Engineer: The target is a helix-turn-helix domain protein from Caldalkalibacillus thermarum, and the binder is a 73-residue minibinder.

Target sequence: MHIGRRMAMIRRSLGVSQEWVAKGIVSRSHYSNIENGRYMPAPDVLELIAKKLNVPDKYLIEHNVPDRKLCR

Starting binder, our first baseline: SQEAVVAAYRENLSPRAFRLYERLRANGGASRALLIEVLAAIAKDLGLPLDVTPDASDDEIDRYWDRVRERIQ

Predicted structure:
């Protein structure tokens, strides 16, 4: 799962808009591009988004890679 | 702030629908079925028709949340 997809899932669970998440961090259009997987957010941008969504940024990153421990 | 968002939903939803909304927030979006259940409870409280199903696209879900926010604002 792409990091932007995980962000979108959490945002929907809060019932907030892309504009609400992006405000004070990036433009709404840039945030939309991050959600759609067009860009990987810079580490400082990711940290701010994760705080807005009330999740650790580790949570977003770990869902972006295959779990090596369960690889068969 | 996220507290202001939660307060708006608390003020506009029945206690039952708000409890379901709280569970959705804690779930982090992992369950599409829970999302639809919460939207159904919200729709009933706000008098909105529920036109989304568990198979709804992300765009359909986002548009439905837009309708919810318009009603409570």
């Amino acid at each position: 799962m792409h990091i932007g997809r995980r962000m979108a899932m959490i945002r929907r669970s809060l019932g907030v808009s892309q504009e609400w998440v992006a405000k004070g961090i990036v433009s709404r259009s840039h945030y939309s591009n991050i959600e759609n997987g067009r860009y990987m957010p810079a580490p400082d941008v990711l940290e701010l988004i994760a705080k807005k969504l009330n999740v650790p940024d580790k949570y977003l990153i770990e869902h972006n890679v295959p779990d090596r421990k369960l690889c068969r | 702030s996220q507290e202001a968002v939660v307060a708006a939903y608390r003020e506009n939803l029945s206690p039952r629908a708000f409890r379901l909304y709280e569970r959705l927030r804690a779930n982090g979006g992992a369950s599409r079925a829970l999302l639809i259940e919460v939207l159904a409870a919200i729709a009933k409280d706000l008098g909105l028709p529920l036109d989304v199903t568990p198979d709804a696209s992300d765009d359909e879900i986002d548009r439905y949340w837009d309708r919810v926010r318009e009603r409570i604002q």

Every structure and every outcome we discuss is computed by a prediction model; none of it has been measured in the lab.

Engineer: W65 sits in the binder's helix 4. Its side chain hydrogen-bonds to the backbone of the target's R12 and rests against the target's G15. Weaker or stronger: the binder with W65->A?

Analyst: Weaker, and by a wide margin, in the predictions. The baseline stands. The model finds no placement it trusts, so there are no new contacts to read. The likely reason is that alanine has neither the large aromatic surface nor the hydrogen-bonding group of tryptophan.

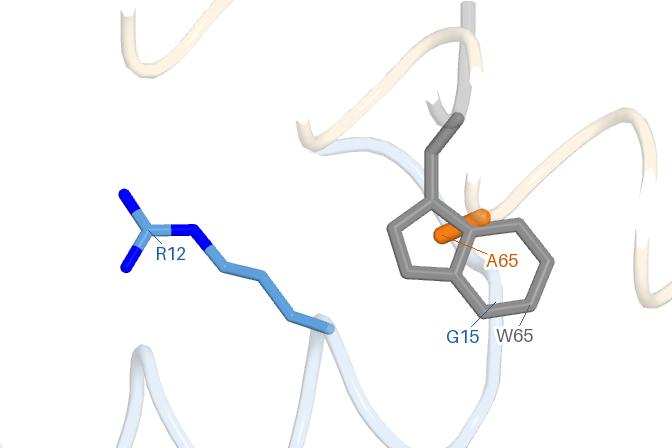
Close-up of W65->A, with the old side chain gray, the new one orange, and the target's R12 and G15 blue. The close-ups each come from a single predicted structure, whose polar contacts are dashed; the text follows the consensus of the predictions, so the two can differ.

Engineer: Next, a candidate with two changes. R25, in helix 2, lies against the target's L14. D58, in helix 4, touches the target's R12 and forms a salt bridge with it. If the binder carried R25->M/D58->E, would its binding to the target get stronger?

Analyst: No, it is predicted to weaken instead, and heavily. Neither change is kept. The interface can't be placed reliably, so the contacts don't say which change does the harm. Glutamate keeps the negative charge but is longer than aspartate, which may matter beside R12; that remains a guess while the two changes are tied together.

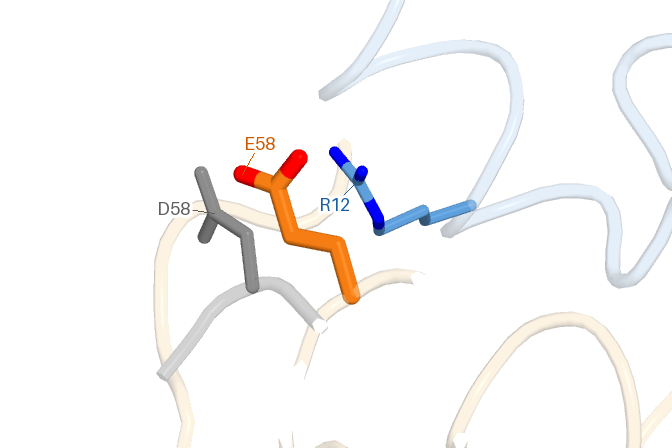
Close-up of D58->E, with the target's R12 drawn.

Engineer: R69 is also in helix 4. It hydrogen-bonds to the backbone of the target's G15 and sits against V16 and S17. Briefly: R69->Y and binding?

Analyst: Impairs it badly, by prediction, and the baseline keeps R69. The model gives no dependable pose. Tyrosine is still able to hydrogen-bond, but it swaps a long, flexible, charged chain for a rigid ring, which probably suits this spot less well.

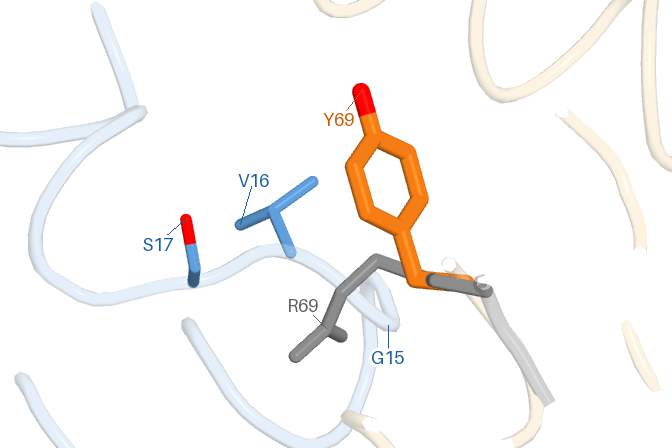
Close-up of R69->Y, the variant laid onto the earlier design's pose, with the target's G15, V16 and S17 drawn.

Engineer: Now both helix 4 positions at once: D58, with its salt bridge to the target's R12, and R69, with its hydrogen bond at G15. Weaker or stronger: the binder with D58->T/R69->V?

Analyst: Much weaker, the model expects, so both original residues stay. Again there is no trustworthy arrangement to inspect. Both changes remove a charge, and valine can't hydrogen-bond through its side chain at all, but the pair doesn't reveal how the loss divides.

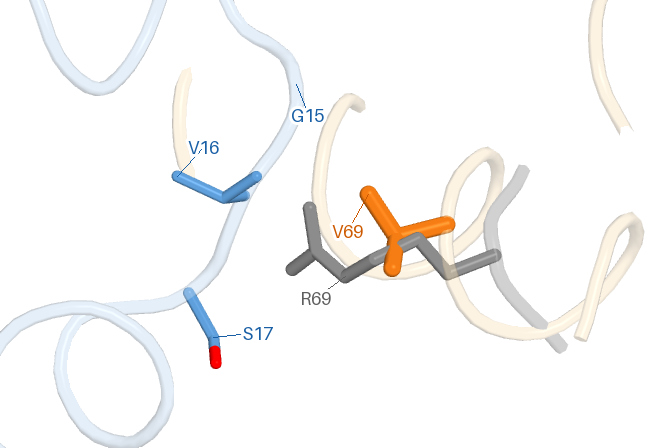
Close-up of R69->V, the variant laid onto the earlier design's pose, with the target's G15, V16 and S17 drawn.

Engineer: S1, in the loop at the start of the binder, only brushes the target's W20. R69 has the contacts we've covered. If the binder carried S1->F/R69->T, would its binding to the target get stronger?

Analyst: No, a large weakening is predicted, and the baseline is unchanged. The bound pose is too uncertain to read. Threonine is polar but much shorter than arginine, so it may not reach as far; the part played by S1->F can't be separated out.

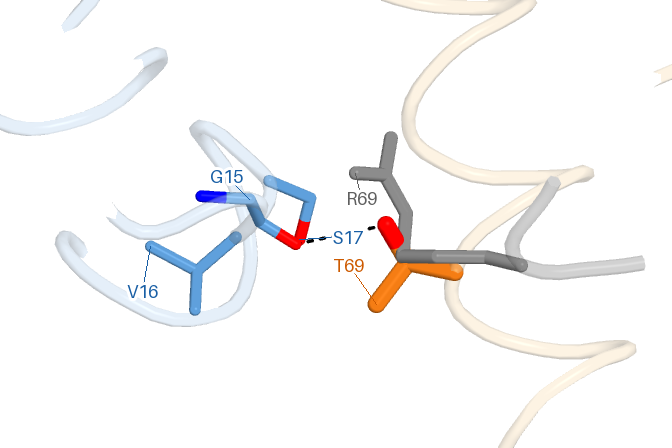
Close-up of R69->T, with the target's G15, V16 and S17 drawn.

Engineer: Y9, in helix 1, hydrogen-bonds through its side chain to the backbone of the target's G15. Briefly: Y9->Q and binding?

Analyst: Impairs it severely, according to the model, so Y9 stays. No new contacts can be assigned with confidence. Glutamine can still hydrogen-bond, so the missing aromatic ring is the likelier cause.

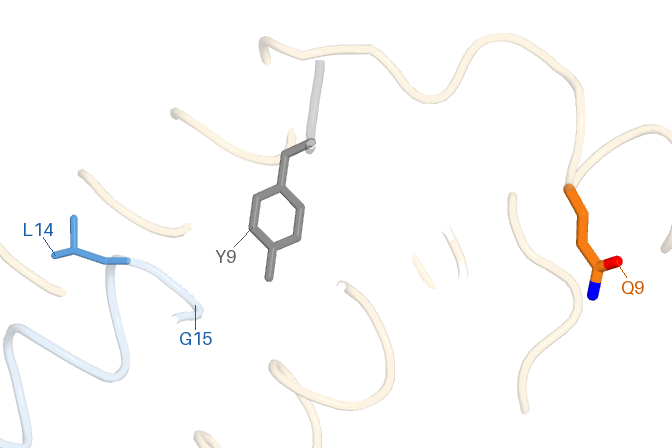
Close-up of Y9->Q, the variant laid onto the earlier design's pose, with the target's L14 and G15 drawn.

Engineer: Y21, in helix 2, lies against the target's L14 and hydrogen-bonds to its backbone. Weaker or stronger: the binder with Y21->L?

Analyst: Far weaker, as predicted, and the change is dropped. The model doesn't settle on a pose. Leucine is greasy enough to sit beside another leucine, but its side chain can't hydrogen-bond, which probably accounts for at least part of the loss.

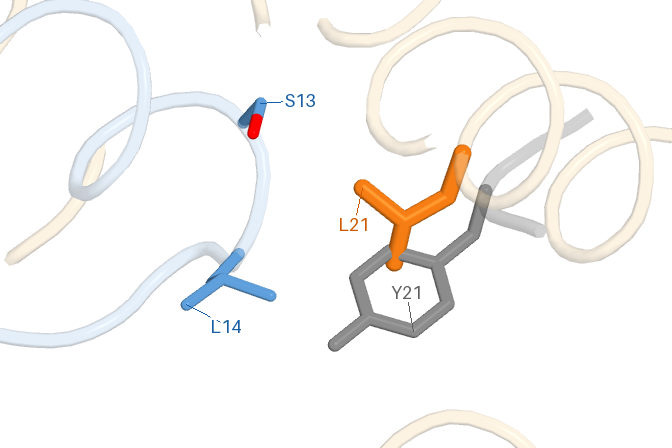
Close-up of Y21->L, with the target's S13 and L14 drawn.

Engineer: R32, in helix 3, has no steady contact with the target, while R69 has its hydrogen bond at G15 and its packing on V16 and S17. If the binder carried R32->E/R69->Q, would its binding to the target get stronger?

Analyst: No, predicted binding stays about the same, so the baseline isn't replaced. The binder shifts on the target. Q69 now hydrogen-bonds to the backbone of S17 and touches S17 and W20, E32 still has no steady contact, and Y21 moves its hydrogen bond from L14 to G15 while Y9 loses its own. Glutamine is uncharged but fairly long and polar, which may be why it copes here, though R32->E could also contribute.

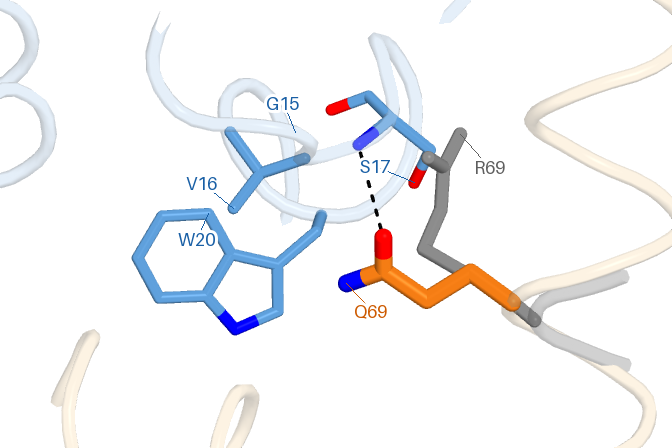
Close-up of R69->Q, the old binder laid onto the new pose, with the target's G15, V16, S17 and W20 drawn.

Engineer: D58 on its own, then, with its salt bridge to the target's R12. Briefly: D58->Q and binding?

Analyst: Impairs it strongly, in the model's estimate, and D58 stays. Here the new contacts are visible: Q58 still touches R12 and hydrogen-bonds to it. What has gone is the negative charge, and with it the salt bridge, so charge is the probable reason.

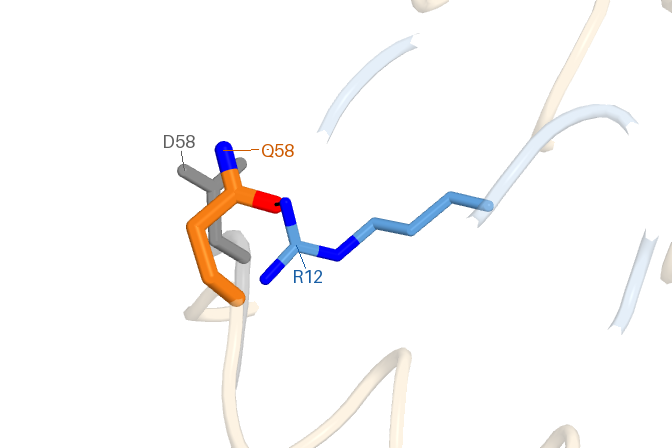
Close-up of D58->Q, with the target's R12 drawn.

Engineer: Back to R25, which lies against the target's L14, this time together with A30, in the loop between helices 2 and 3, which hardly meets the target's M9. Weaker or stronger: the binder with R25->M/A30->K?

Analyst: Stronger, by prediction. Both changes carry forward, and this candidate becomes the new baseline. M25 keeps the contact with L14, K30 now rests against M9, and the binder's Q2 adds a contact with N54. Methionine's nonpolar chain suits a leucine neighbor, and lysine reaches further than alanine, but the two changes come together and can't be credited separately.

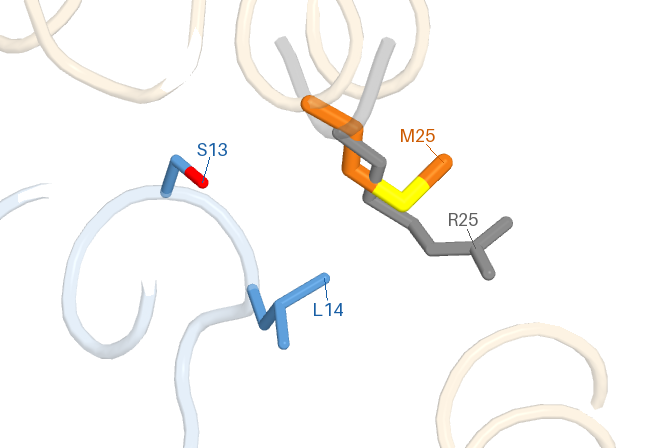
Close-up of R25->M, with the target's S13 and L14 drawn.

Engineer: On that new baseline, Y21 still hydrogen-bonds to the backbone of the target's L14 and lies against it. If the binder carried Y21->L, would its binding to the target get stronger?

Analyst: No, it is expected to weaken greatly, and Y21 remains. As on the first baseline, the model can't place the complex with confidence. The same inference holds: leucine offers no side-chain hydrogen bond, and M25 and K30 don't make up for it.

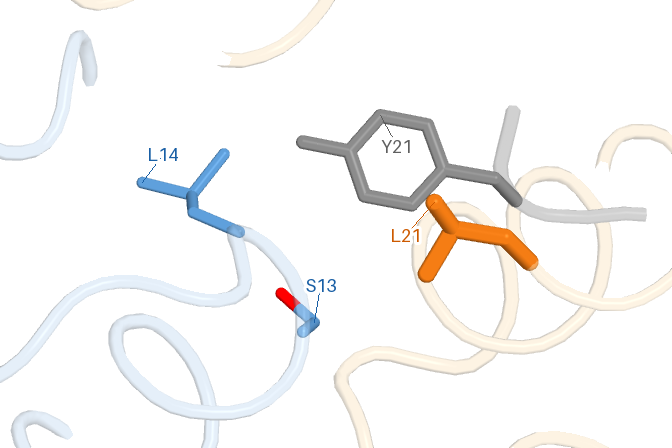
Close-up of Y21->L on the new baseline, with the target's S13 and L14 drawn.

Engineer: D62, in helix 4, forms salt bridges with the target's R11 and R12. Briefly: D62->A and binding?

Analyst: Impairs it, the predictions say, clearly though not as drastically as many of the other changes. D62 stays. A62 still touches R12, but the salt bridges are gone and the binder shifts: M25 picks up contacts at W20 and N54, while L24 loses S13 and K30 loses M9. Losing a negative charge that faces two arginines is the likely cause.

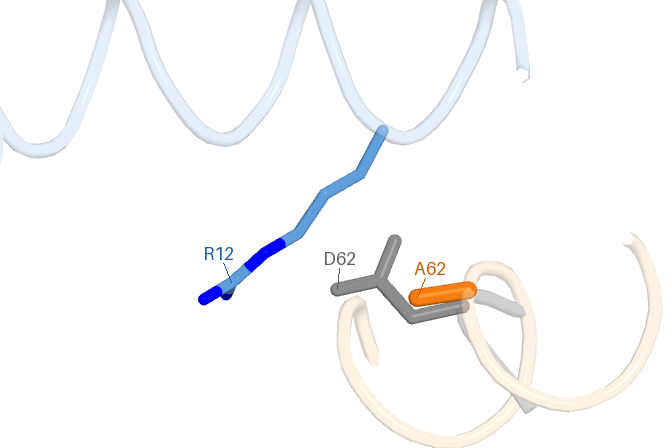
Close-up of D62->A, the old binder laid onto the new pose, with the target's R12 drawn.

Engineer: L24, in helix 2, sits against the target's S13. Weaker or stronger: the binder with L24->A?

Analyst: Neither; predicted binding is about level, so the baseline keeps L24. A24 only grazes S13. Leucine's extra bulk seems to earn little beside a small, polar serine.

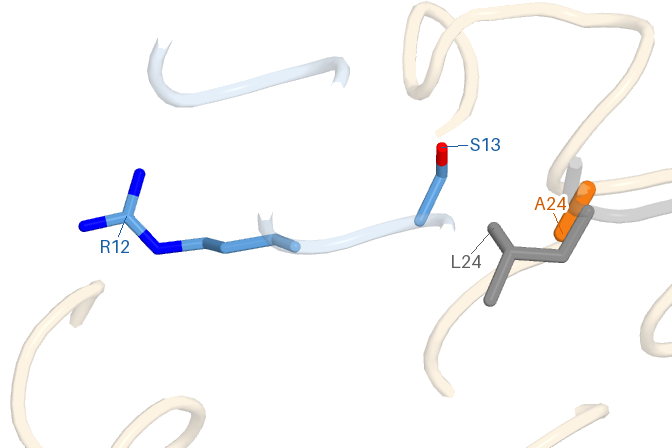
Close-up of L24->A, with the target's R12 and S13 drawn.

Engineer: Two anchoring positions together: Y21, bonded to the backbone of the target's L14, and R69, bonded to the backbone of G15 and packed on G15, V16 and S17. If the binder carried Y21->W/R69->Y, would its binding to the target get stronger?

Analyst: No, the model has it weakening sharply, and neither change is kept. The pose is unreliable. R69->Y also does badly alone on the first baseline, so it may well be enough to explain this; whether tryptophan could serve at position 21 stays open.

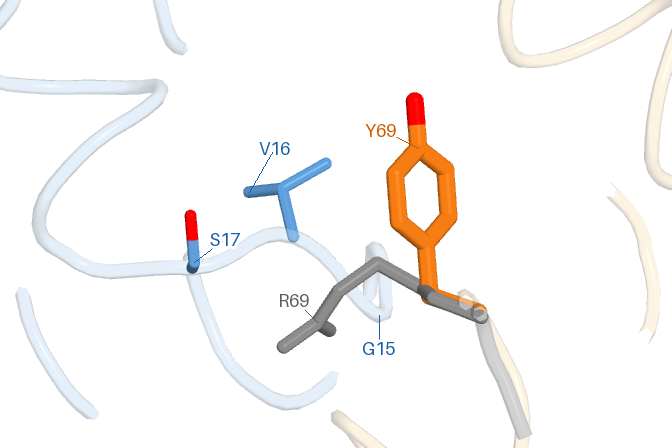
Close-up of R69->Y, the variant laid onto the earlier design's pose, with the target's G15, V16 and S17 drawn.

Engineer: G29, in the loop beside K30, just skims the target's M9 and S13. Briefly: G29->L and binding?

Analyst: Impairs it a great deal, by prediction, so G29 stays. Yet L29 gains contacts, with M9, I10 and Y59, while K30 loses its place against M9. The contacts alone don't explain so large a drop. Leucine is far bulkier than glycine, and perhaps the loop has no room for it.

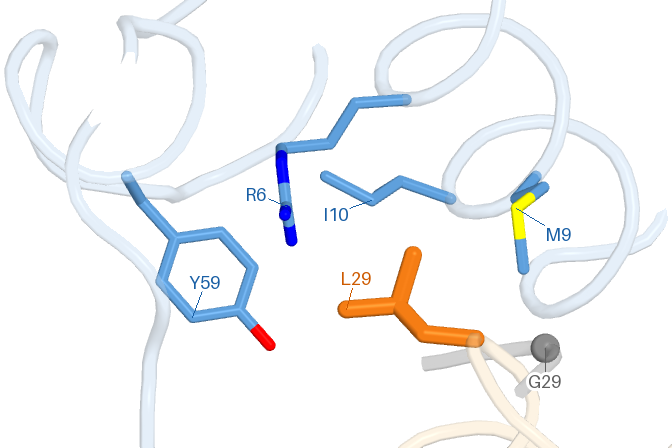
Close-up of G29->L, the old binder laid onto the new pose, with the target's R6, M9, I10 and Y59 drawn.

Engineer: W65 on the current baseline still hydrogen-bonds to the backbone of the target's R12 and covers G15. Weaker or stronger: the binder with W65->A?

Analyst: Considerably weaker, the model predicts, and W65 is retained. No pose can be trusted, just as on the first baseline. The loss of a large aromatic side chain that can hydrogen-bond remains the simplest reading.

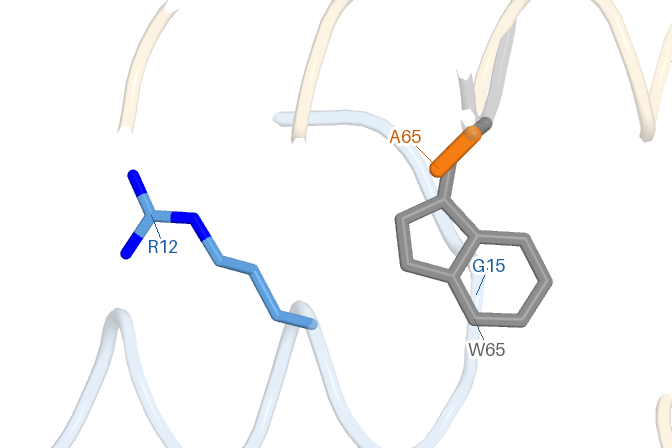
Close-up of W65->A on the current baseline, the variant laid onto the earlier design's pose, with the target's R12 and G15 drawn.

Engineer: R69 again, bonded to the backbone of the target's G15 and resting on G15, V16 and S17. If the binder carried R69->L, would its binding to the target get stronger?

Analyst: No, a steep weakening is predicted, and R69 stays. The model offers no firm contacts for L69. Leucine has some bulk but no polar group, so it can't replace the hydrogen bond.

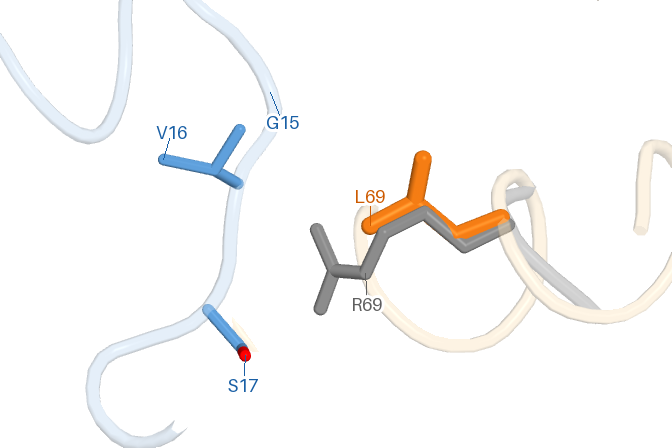
Close-up of R69->L, the variant laid onto the earlier design's pose, with the target's G15, V16 and S17 drawn.

Engineer: Y9 still hydrogen-bonds to the backbone of the target's G15. Briefly: Y9->N and binding?

Analyst: Impairs it heavily, in the predictions, so Y9 stays. The placement is again uncertain. Like glutamine, asparagine can hydrogen-bond but has no aromatic ring, so both results point the same way.

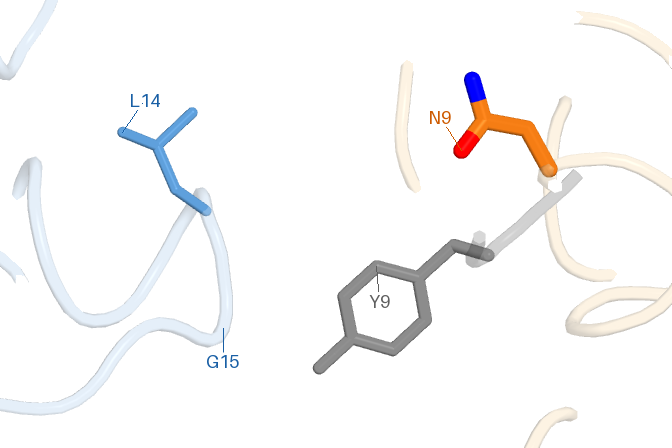
Close-up of Y9->N, the variant laid onto the earlier design's pose, with the target's L14 and G15 drawn.

Engineer: Q2, near the start of helix 1, lies against the target's L14 and N54. Weaker or stronger: the binder with Q2->S?

Analyst: Stronger, as modelled, and the change is carried forward. S2 itself touches less, with only faint contact at W20, K52 and N54. Elsewhere, K30 gains a salt bridge with the target's D67. That pairing of opposite charges may help, but the contacts don't show how a change at position 2 brings it about.

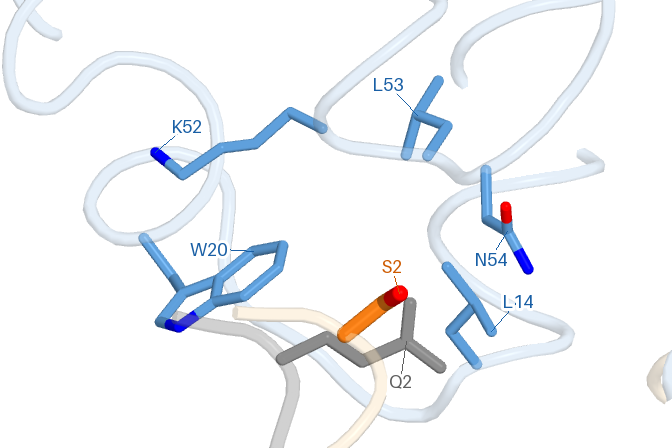
Close-up of Q2->S, with the target's L14, W20, K52, L53 and N54 drawn.

Engineer: So which design is the best overall?

Analyst: This last one, carrying Q2->S/R25->M/A30->K. It is predicted to bind far more strongly than the starting design, and the model places its interface with confidence.

Final binder: SSEAVVAAYRENLSPRAFRLYERLMANGGKSRALLIEVLAAIAKDLGLPLDVTPDASDDEIDRYWDRVRERIQ

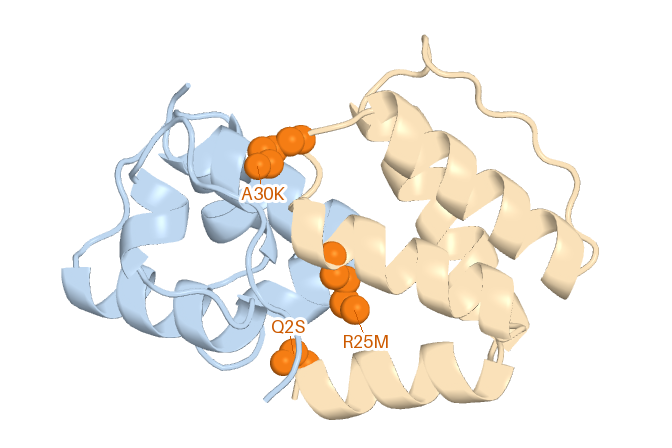
The whole final complex, with the target pale blue, the binder pale orange, and the side chains that differ from the start shown as orange spheres.

Engineer: What does this target want from a binder?

Analyst: The predictions favor negative charge facing the target's R11 and R12. D62 should stay acidic, and so should D58, where even a glutamine that still bonds to R12 falls well short. Glutamate at 58 is unproven, since it fails only alongside R25->M.

Around L14 and G15, they favor aromatic residues that can also hydrogen-bond to the target's backbone: Y9, Y21 and W65. Polarity without a ring fails at 9, leucine fails at 21, and alanine fails at 65. Position 69 wants a long, flexible, polar chain. Arginine is the safest choice, glutamine looks tolerable when paired with R32->E, and Y and L both fail alone.

At the other edge, a nonpolar M25 beside L14 and a lysine at 30, near M9 and D67, do well together, though their shares are unknown. A small serine at 2 is favored over glutamine. L24 can shrink to alanine at little predicted cost, which makes it a freer position, while G29 is best left small. Above all, avoid trading away the charges and hydrogen-bonding aromatics for plain greasy or short side chains: added contact doesn't guarantee stronger predicted binding, as G29->L shows.